Researcher: The surface for our binder to cover is a patch of helices, strand and loops on an archaeal polymerase nucleotidyl transferase domain-containing protein. The binder is a nanobody, numbered sequentially rather than by an antibody scheme.

Target: MLRLMGRLWKVLANFRDRVLKDLGDRINAIVVYGSVARGEYRDDSDIDVLIVGSDKEIKSKVSEISYEIDYENNFETFITPVYYTREEIEHRVKVGSPFIYEVLKDGVVLYDDGTFKGIREKMLGARR

Starting nanobody: EVQLVESGGGLVQAGGSLRLSCVASGITFGNNLTAWYRQPPGNERDWVATIGIGIIEYADSVKGRFTVSRDNAKNTLYLQMNSLEPEDTATYYCWDLLYNIWGQGTLVTVSS

Modeller: Every structure and outcome here comes from computation, not experiment. Each round makes swaps in the current lead, the best design so far. The starting nanobody has no dependable predicted position on the target.

Researcher: Then its CDR3 residue Leu97 has no known partners. What does L97S do to the interaction?

Modeller: It is predicted to loosen it. The nanobody still doesn't settle, so no contact explains the loss of favor for this smaller, polar side chain.

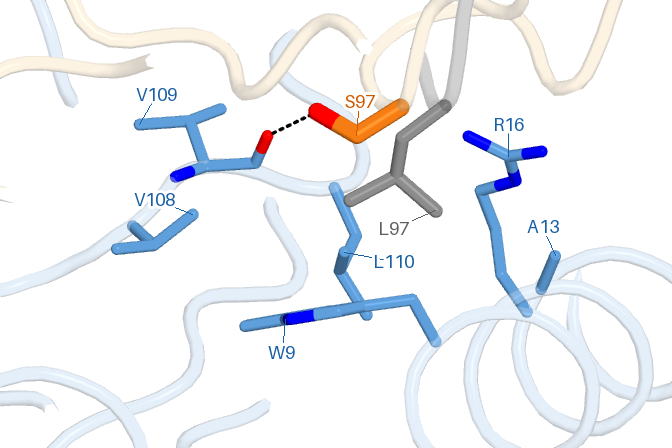
L97S near target Trp9, Ala13 and Leu110, with the old side chain gray, the new one orange and target residues blue. The close-ups each come from a single predicted structure, whose polar contacts are dashed; the description keeps to bonds found in a majority of the models.

Researcher: Would L97K, putting a positive charge at that same position, leave binding unaffected?

Modeller: No, predicted binding drops. The placement remains uncertain, so I can't identify a partner for the lysine.

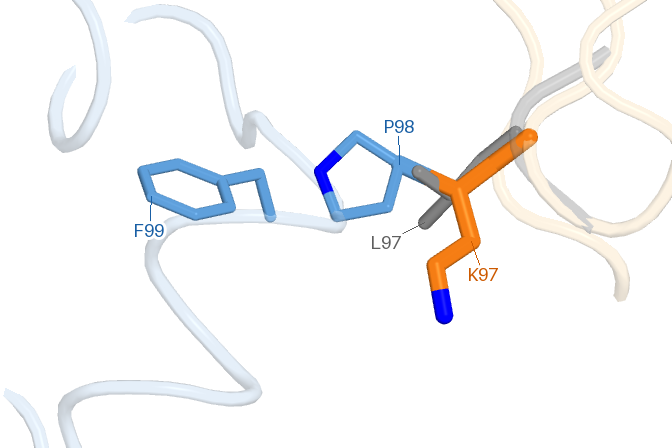
L97K near target Pro98 and Phe99, with the old binder laid onto the new pose.

Researcher: The binder's Thr50, in CDR2, also lacks established contacts. True or false: T50R changes binding very little.

Modeller: False; modelled binding deteriorates. The long, charged arginine yields no reliable docking, and the cause is unclear.

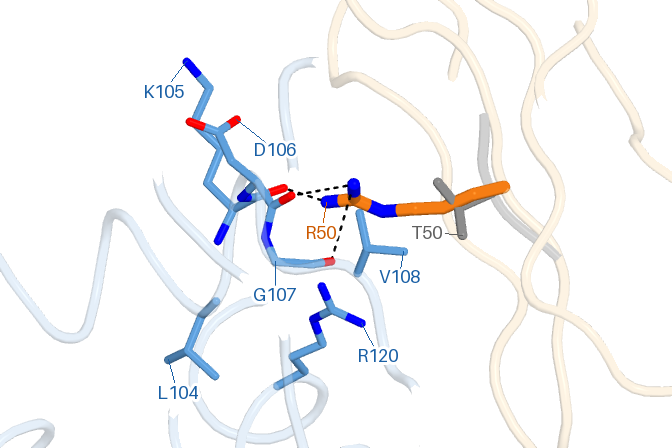
T50R near target Lys105, Asp106 and Arg120, with the old binder laid onto the new pose.

Researcher: I only have budget for improvements. Does N100Y qualify? It replaces a CDR3 asparagine with no assigned partner.

Modeller: It doesn't; predicted binding goes down. An aromatic ring offers more surface for packing, but no convincing complex forms.

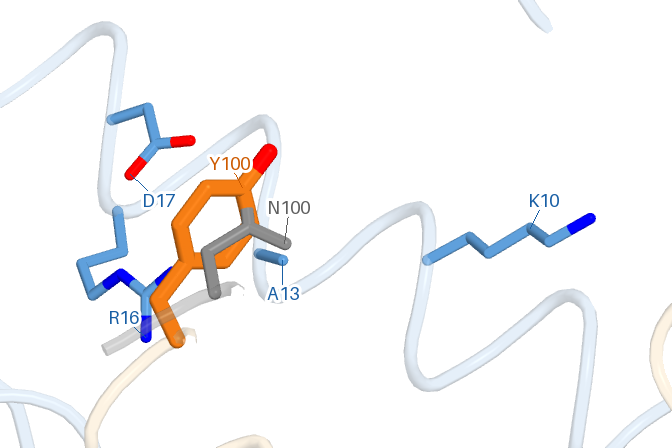
N100Y near target Lys10, Arg16 and Asp17.

Researcher: Does N100Q, which keeps that amide but lengthens its reach, give better affinity?

Modeller: No, the computed affinity is poorer. With the nanobody still adrift, contacts can't say why.

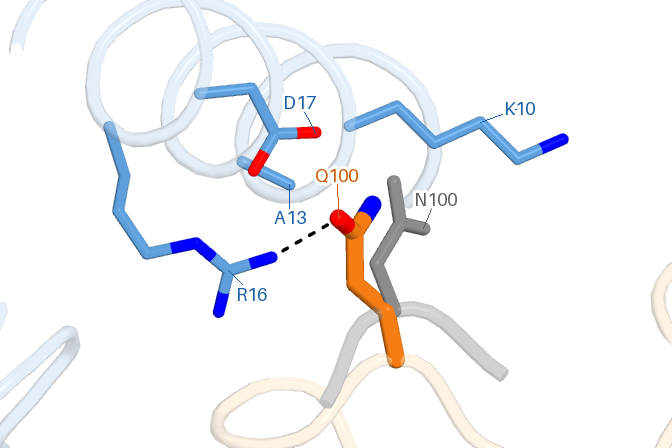
N100Q near target Lys10, Arg16 and Asp17.

Researcher: Take T50N in CDR2 with L98Y and N100R in CDR3, all at positions without defined contacts. Is that a weaker or stronger partner?

Modeller: Weaker, in the prediction. No trustworthy arrangement emerges, and the swaps can't be judged separately.

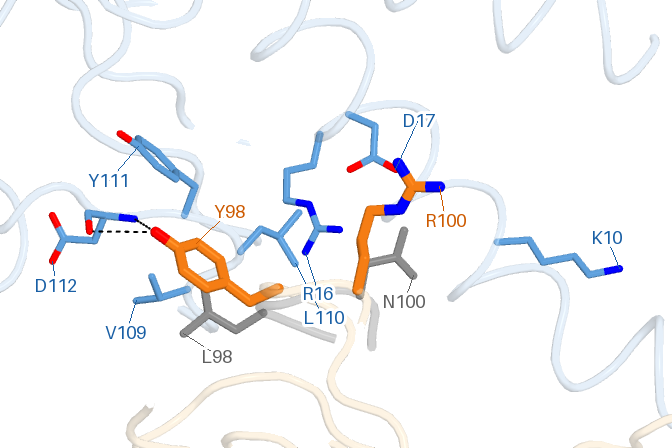
N100R and L98Y near target Arg16, Asp17 and Tyr111.

Researcher: What does L97E, a negative charge in place of the still unplaced leucine, do to the interaction?

Modeller: It loosens the modelled interaction, again without a firm position. Serine, lysine and glutamate all trail leucine, hinting that this spot prefers a hydrophobic side chain. The starting design remains the current lead.

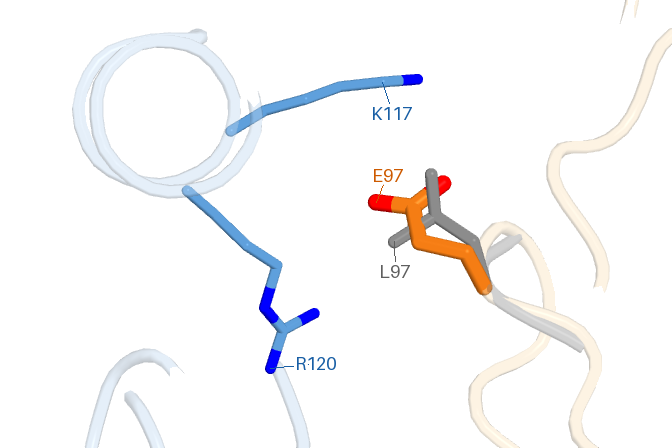
L97E near target Lys117 and Arg120, with the old binder laid onto the new pose.

Researcher: The binder's Gly54, in CDR2, has no side chain and no known contacts. Would G54H leave binding unaffected?

Modeller: No, predicted binding rises sharply, and the nanobody now takes a definite position. Its His54 rests against target Arg38 and Asp106, hydrogen bonding to the aspartate. The ring offers both a flat packing face and polar nitrogens, which probably lets it anchor CDR2 among these charged residues. This becomes the current lead.

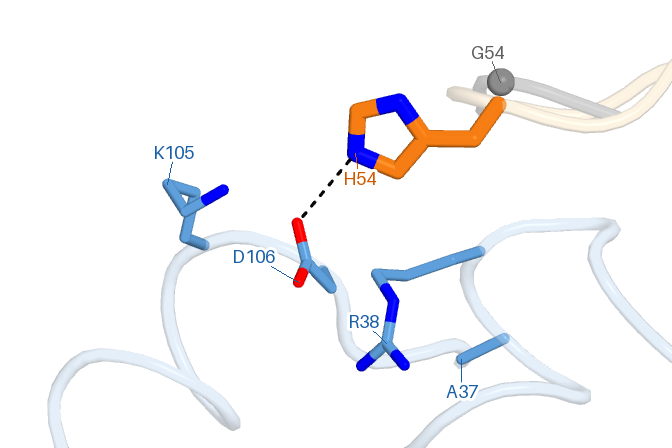
G54H near target Arg38, Lys105 and Asp106.

Researcher: Consider L97V, L98I and N100D together. In this lead, Leu97 lies against target Trp9, Ala13 and Leu110, and Leu98 against target Val109 and Leu110. Both leucines make backbone hydrogen bonds to target Arg16, while the binder's Asn100 hydrogen bonds to target Asp17. True or false: binding changes very little.

Modeller: False; predicted binding deteriorates badly, and the defined placement disappears. Valine and isoleucine branch close to the backbone and may fit poorly, while the new aspartate could repel target Asp17. Any of these could be responsible.

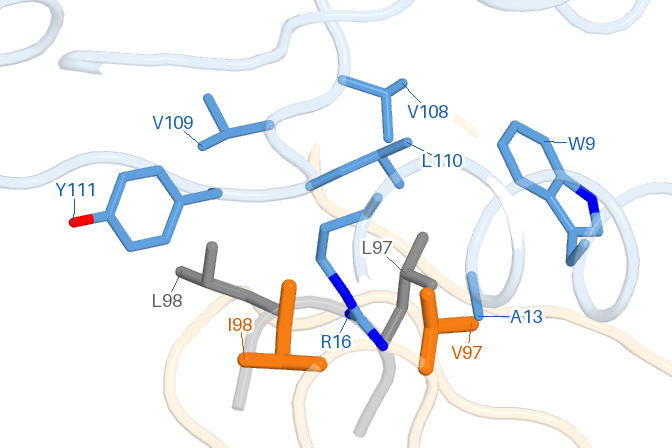
L98I and L97V near target Trp9, Arg16, Val109 and Leu110.

Researcher: The binder's Gly52, in CDR2, makes no lasting contact with the target. Does G52A earn a place in my budget?

Modeller: It does; predicted binding goes up, and the swap is carried forward. Alanine has no consistent target partner either, so contacts don't explain the gain. It may steady the loop bearing His54, since it allows fewer backbone shapes than glycine.

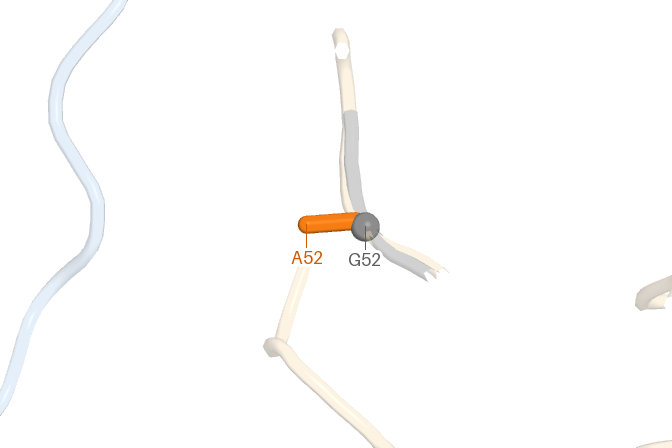
G52A, with no target residue close enough to be drawn.

Researcher: In this lead, Leu97 still meets target Trp9, Ala13 and Leu110, with its backbone bonded to target Arg16. Does L97S give better affinity in this setting?

Modeller: No, predicted affinity is far poorer, and the nanobody loses its footing. Serine is probably too small and polar to cover that hydrophobic patch, which fits the earlier losses with polar and charged replacements.

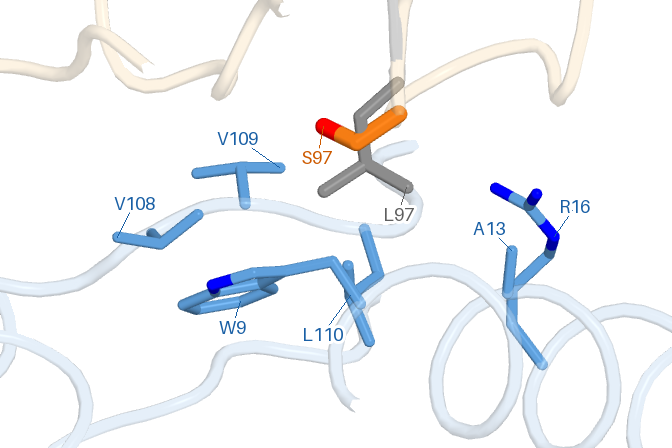
L97S near target Trp9, Ala13 and Leu110.

Researcher: Now L33Y, I55T and L98F. The binder's Leu33, in CDR1, touches target Trp9 and Val108. Its Ile55, in CDR2, touches target Trp9 and Ala37, and its Leu98 lies along target Val109, Leu110 and Tyr111. Weaker or stronger?

Modeller: Much weaker, by prediction, with no reliable complex left. Tyrosine might crowd target Trp9 while threonine covers it less well, but I can't pin the loss on any one swap.

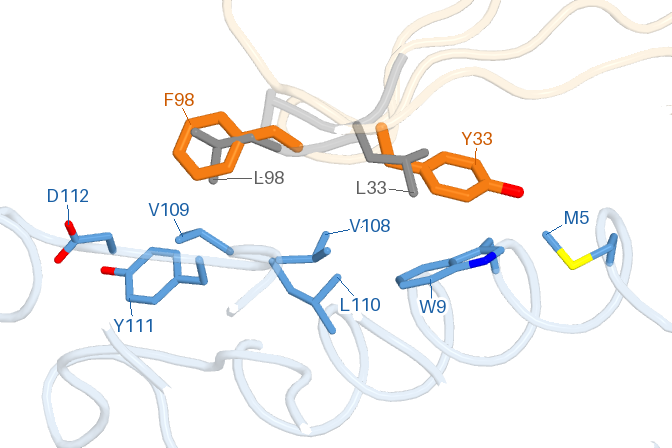
L98F and L33Y near target Trp9, Val108, Leu110 and Tyr111.

Researcher: What do I55W, L98E and N100H do to the interaction? The binder's Ile55 and Leu98 have those same partners, and its Asn100 only grazes target Arg16 and Asp17.

Modeller: They loosen it greatly in the model, leaving the placement unresolved. Tryptophan may be too bulky beside target Trp9, and glutamate brings charge to a hydrophobic stretch, though neither effect is isolated.

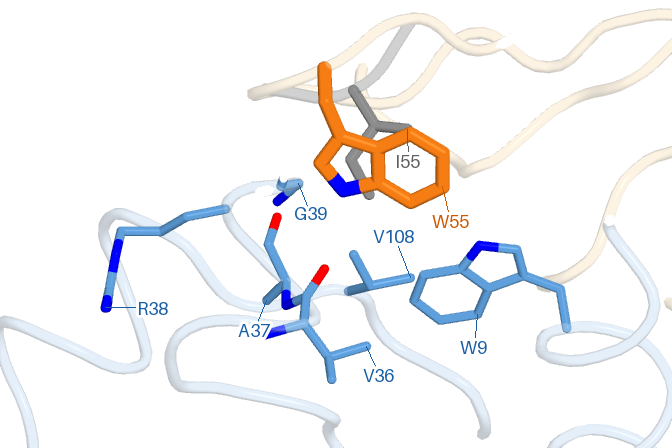
I55W near target Trp9, Ala37 and Gly39, with the variant laid onto the earlier design's pose.

Researcher: Would L98I alone leave binding unaffected? That leucine spans target Val109, Leu110 and Tyr111, and isoleucine is its isomer.

Modeller: No, predicted binding drops. The binder's Ile98 makes a backbone hydrogen bond to target Arg16, but of those three strand residues it keeps only Val109. Its earlier branching seems to cost reach along the strand, so shape appears to matter as well as hydrophobicity.

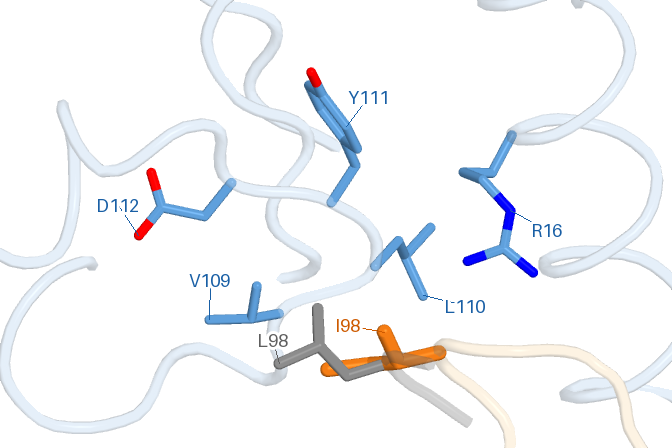
L98I near target Arg16, Val109, Leu110 and Tyr111.

Researcher: Take T50I, I53V and L98F. In CDR2, Thr50 just brushes target Trp9, and Ile53 skims target Lys105 and Asp106. The binder's Leu98 covers that same strand. True or false: binding changes very little.

Modeller: False; predicted binding improves, and all three swaps enter the current lead. The binder's Ile50 sits against target Gly6, while its Val53 has no persistent contact. Its Phe98 keeps target Val109, Leu110 and Tyr111 and makes a backbone hydrogen bond to target Arg16. In the framework, Asp46 gains a salt bridge with target Arg7, and Trp102 meets target Lys10.

The nanobody may be seating more fully on that helix, but no single swap can take the credit. Since phenylalanine is accommodated here, L33Y or I55T looks the likelier cause of the earlier loss involving L98F.

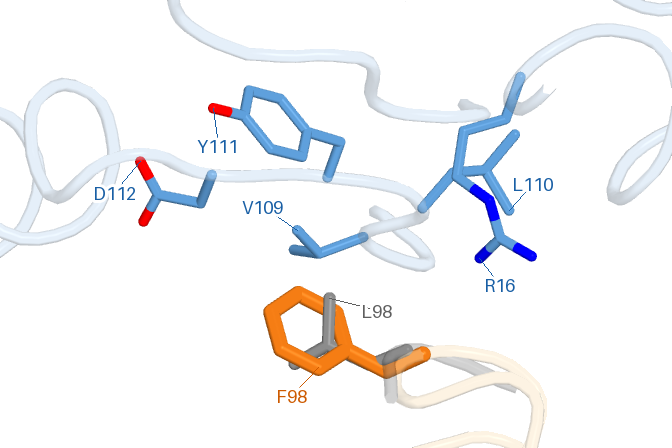
L98F near target Arg16, Val109, Leu110 and Tyr111.

Researcher: The binder's Glu57, in CDR2, leans on target Tyr41. Does E57Q qualify as an improvement worth paying for?

Modeller: It doesn't; predicted binding is flat, so the lead keeps glutamate. Glutamine retains the packing and adds a hydrogen bond to target Tyr41. The charge seems dispensable, and the new bond may merely replace one with water.

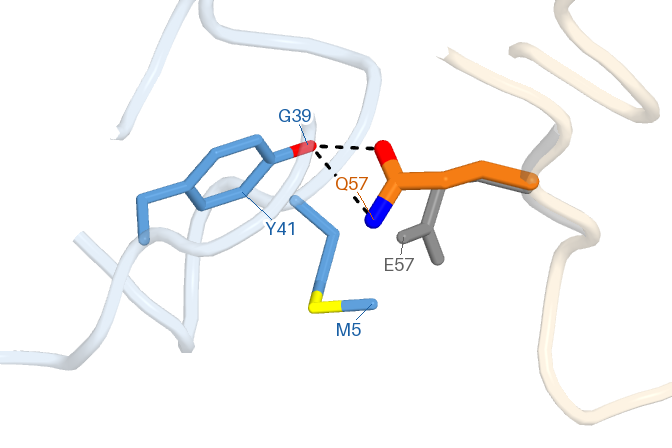
E57Q near target Met5, Gly39 and Tyr41.

Researcher: Do I55M, E57Q and F98W together give better affinity? The binder's Ile55 now touches target Trp9, Ala37 and Gly39. Its Glu57 meets target Tyr41, and its Phe98 covers the strand while bonding to target Arg16.

Modeller: No, computed affinity is far poorer. The binder's Trp98 keeps the phenylalanine's contacts, but its Met55 loses target Ala37, and its Gln57 leaves target Tyr41 to hydrogen bond with the backbone of target Gly39.

Elsewhere, the salt bridge to target Arg7 breaks. The binder's Tyr37 trades packing against target Lys10 for a hydrogen bond to the backbone of target Gly6, its Ile50 moves from target Gly6 to Met5, and its Trp47 picks up target Leu2. The whole nanobody appears to shift. E57Q alone is neutral, so suspicion falls on the flexible methionine, the larger tryptophan, or the combination.

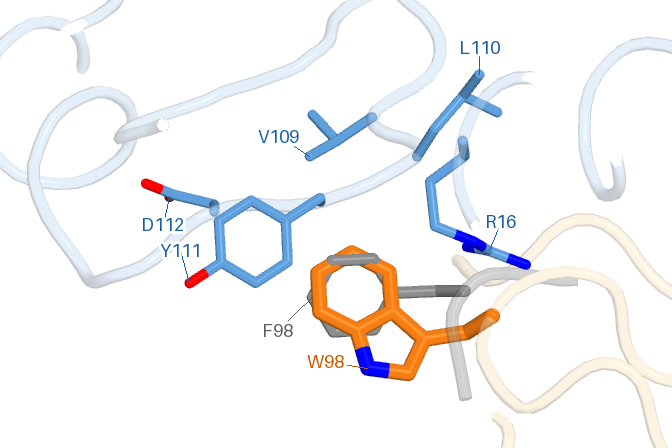
F98W near target Arg16, Val109, Leu110 and Tyr111.

Researcher: The binder's Asn100 hydrogen bonds to target Asp17 in the current lead. Is the N100A variant a weaker or stronger partner?

Modeller: Apparently neither, as modelled, so asparagine stays. Alanine gives up that bond and only brushes target Arg16. The binder also loses Ile55's contact with target Gly39 and Phe98's backbone bond to target Arg16. These contacts seem to contribute little.

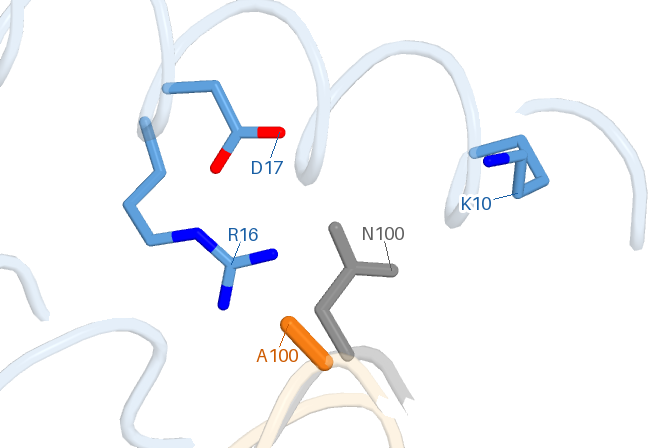
N100A near target Lys10, Arg16 and Asp17.

Researcher: Which design comes out best overall?

Modeller: The one carrying T50I, G52A, I53V, G54H and L98F. Its predicted binding is far better than the starting design's, and its modelled interface is well defined.

Its sequence: EVQLVESGGGLVQAGGSLRLSCVASGITFGNNLTAWYRQPPGNERDWVAIIAVHIIEYADSVKGRFTVSRDNAKNTLYLQMNSLEPEDTATYYCWDLFYNIWGQGTLVTVSS

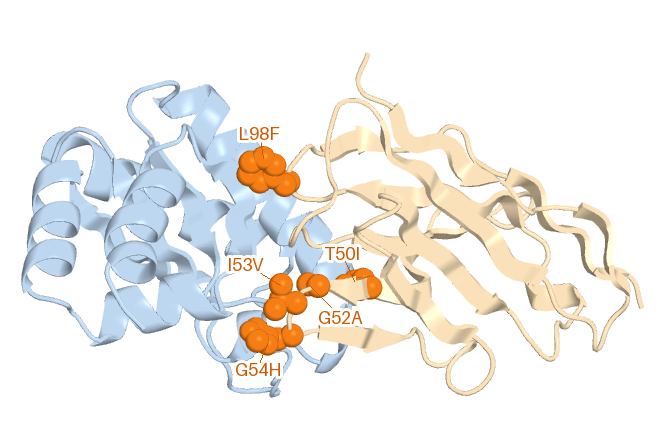
The whole final complex, with the target pale blue, the binder pale orange and side chains that differ from the start as orange spheres.

Researcher: So what does this target want from a binder?

Modeller: The predictions favor a polar anchor beside a broad hydrophobic contact. The anchor is the binder's His54, against target Arg38 and Asp106, with alanine preferred to glycine at nearby position 52. The binder's Leu33, Ile55, Trp95 and Leu97 gather around target Trp9, and leucine at 97 outperforms every replacement tried. Binder position 98 suits leucine or phenylalanine, which span target Val109 through Tyr111.

The framework contributes too: Asp46 pairs with target Arg7, Tyr37 and Trp102 meet target Lys10, and Trp47 joins CDR2's Ile50 against target Gly6. Binder positions 57 and 100 look more forgiving, accepting glutamine and alanine respectively.

The predictions argue against polar or charged residues at binder position 97 and isoleucine at 98. Changing Leu33 or Ile55 also looks risky, though that evidence comes only from combined swaps. An extra hydrogen bond is not enough by itself, and the favored designs keep the hydrophobic patch covered.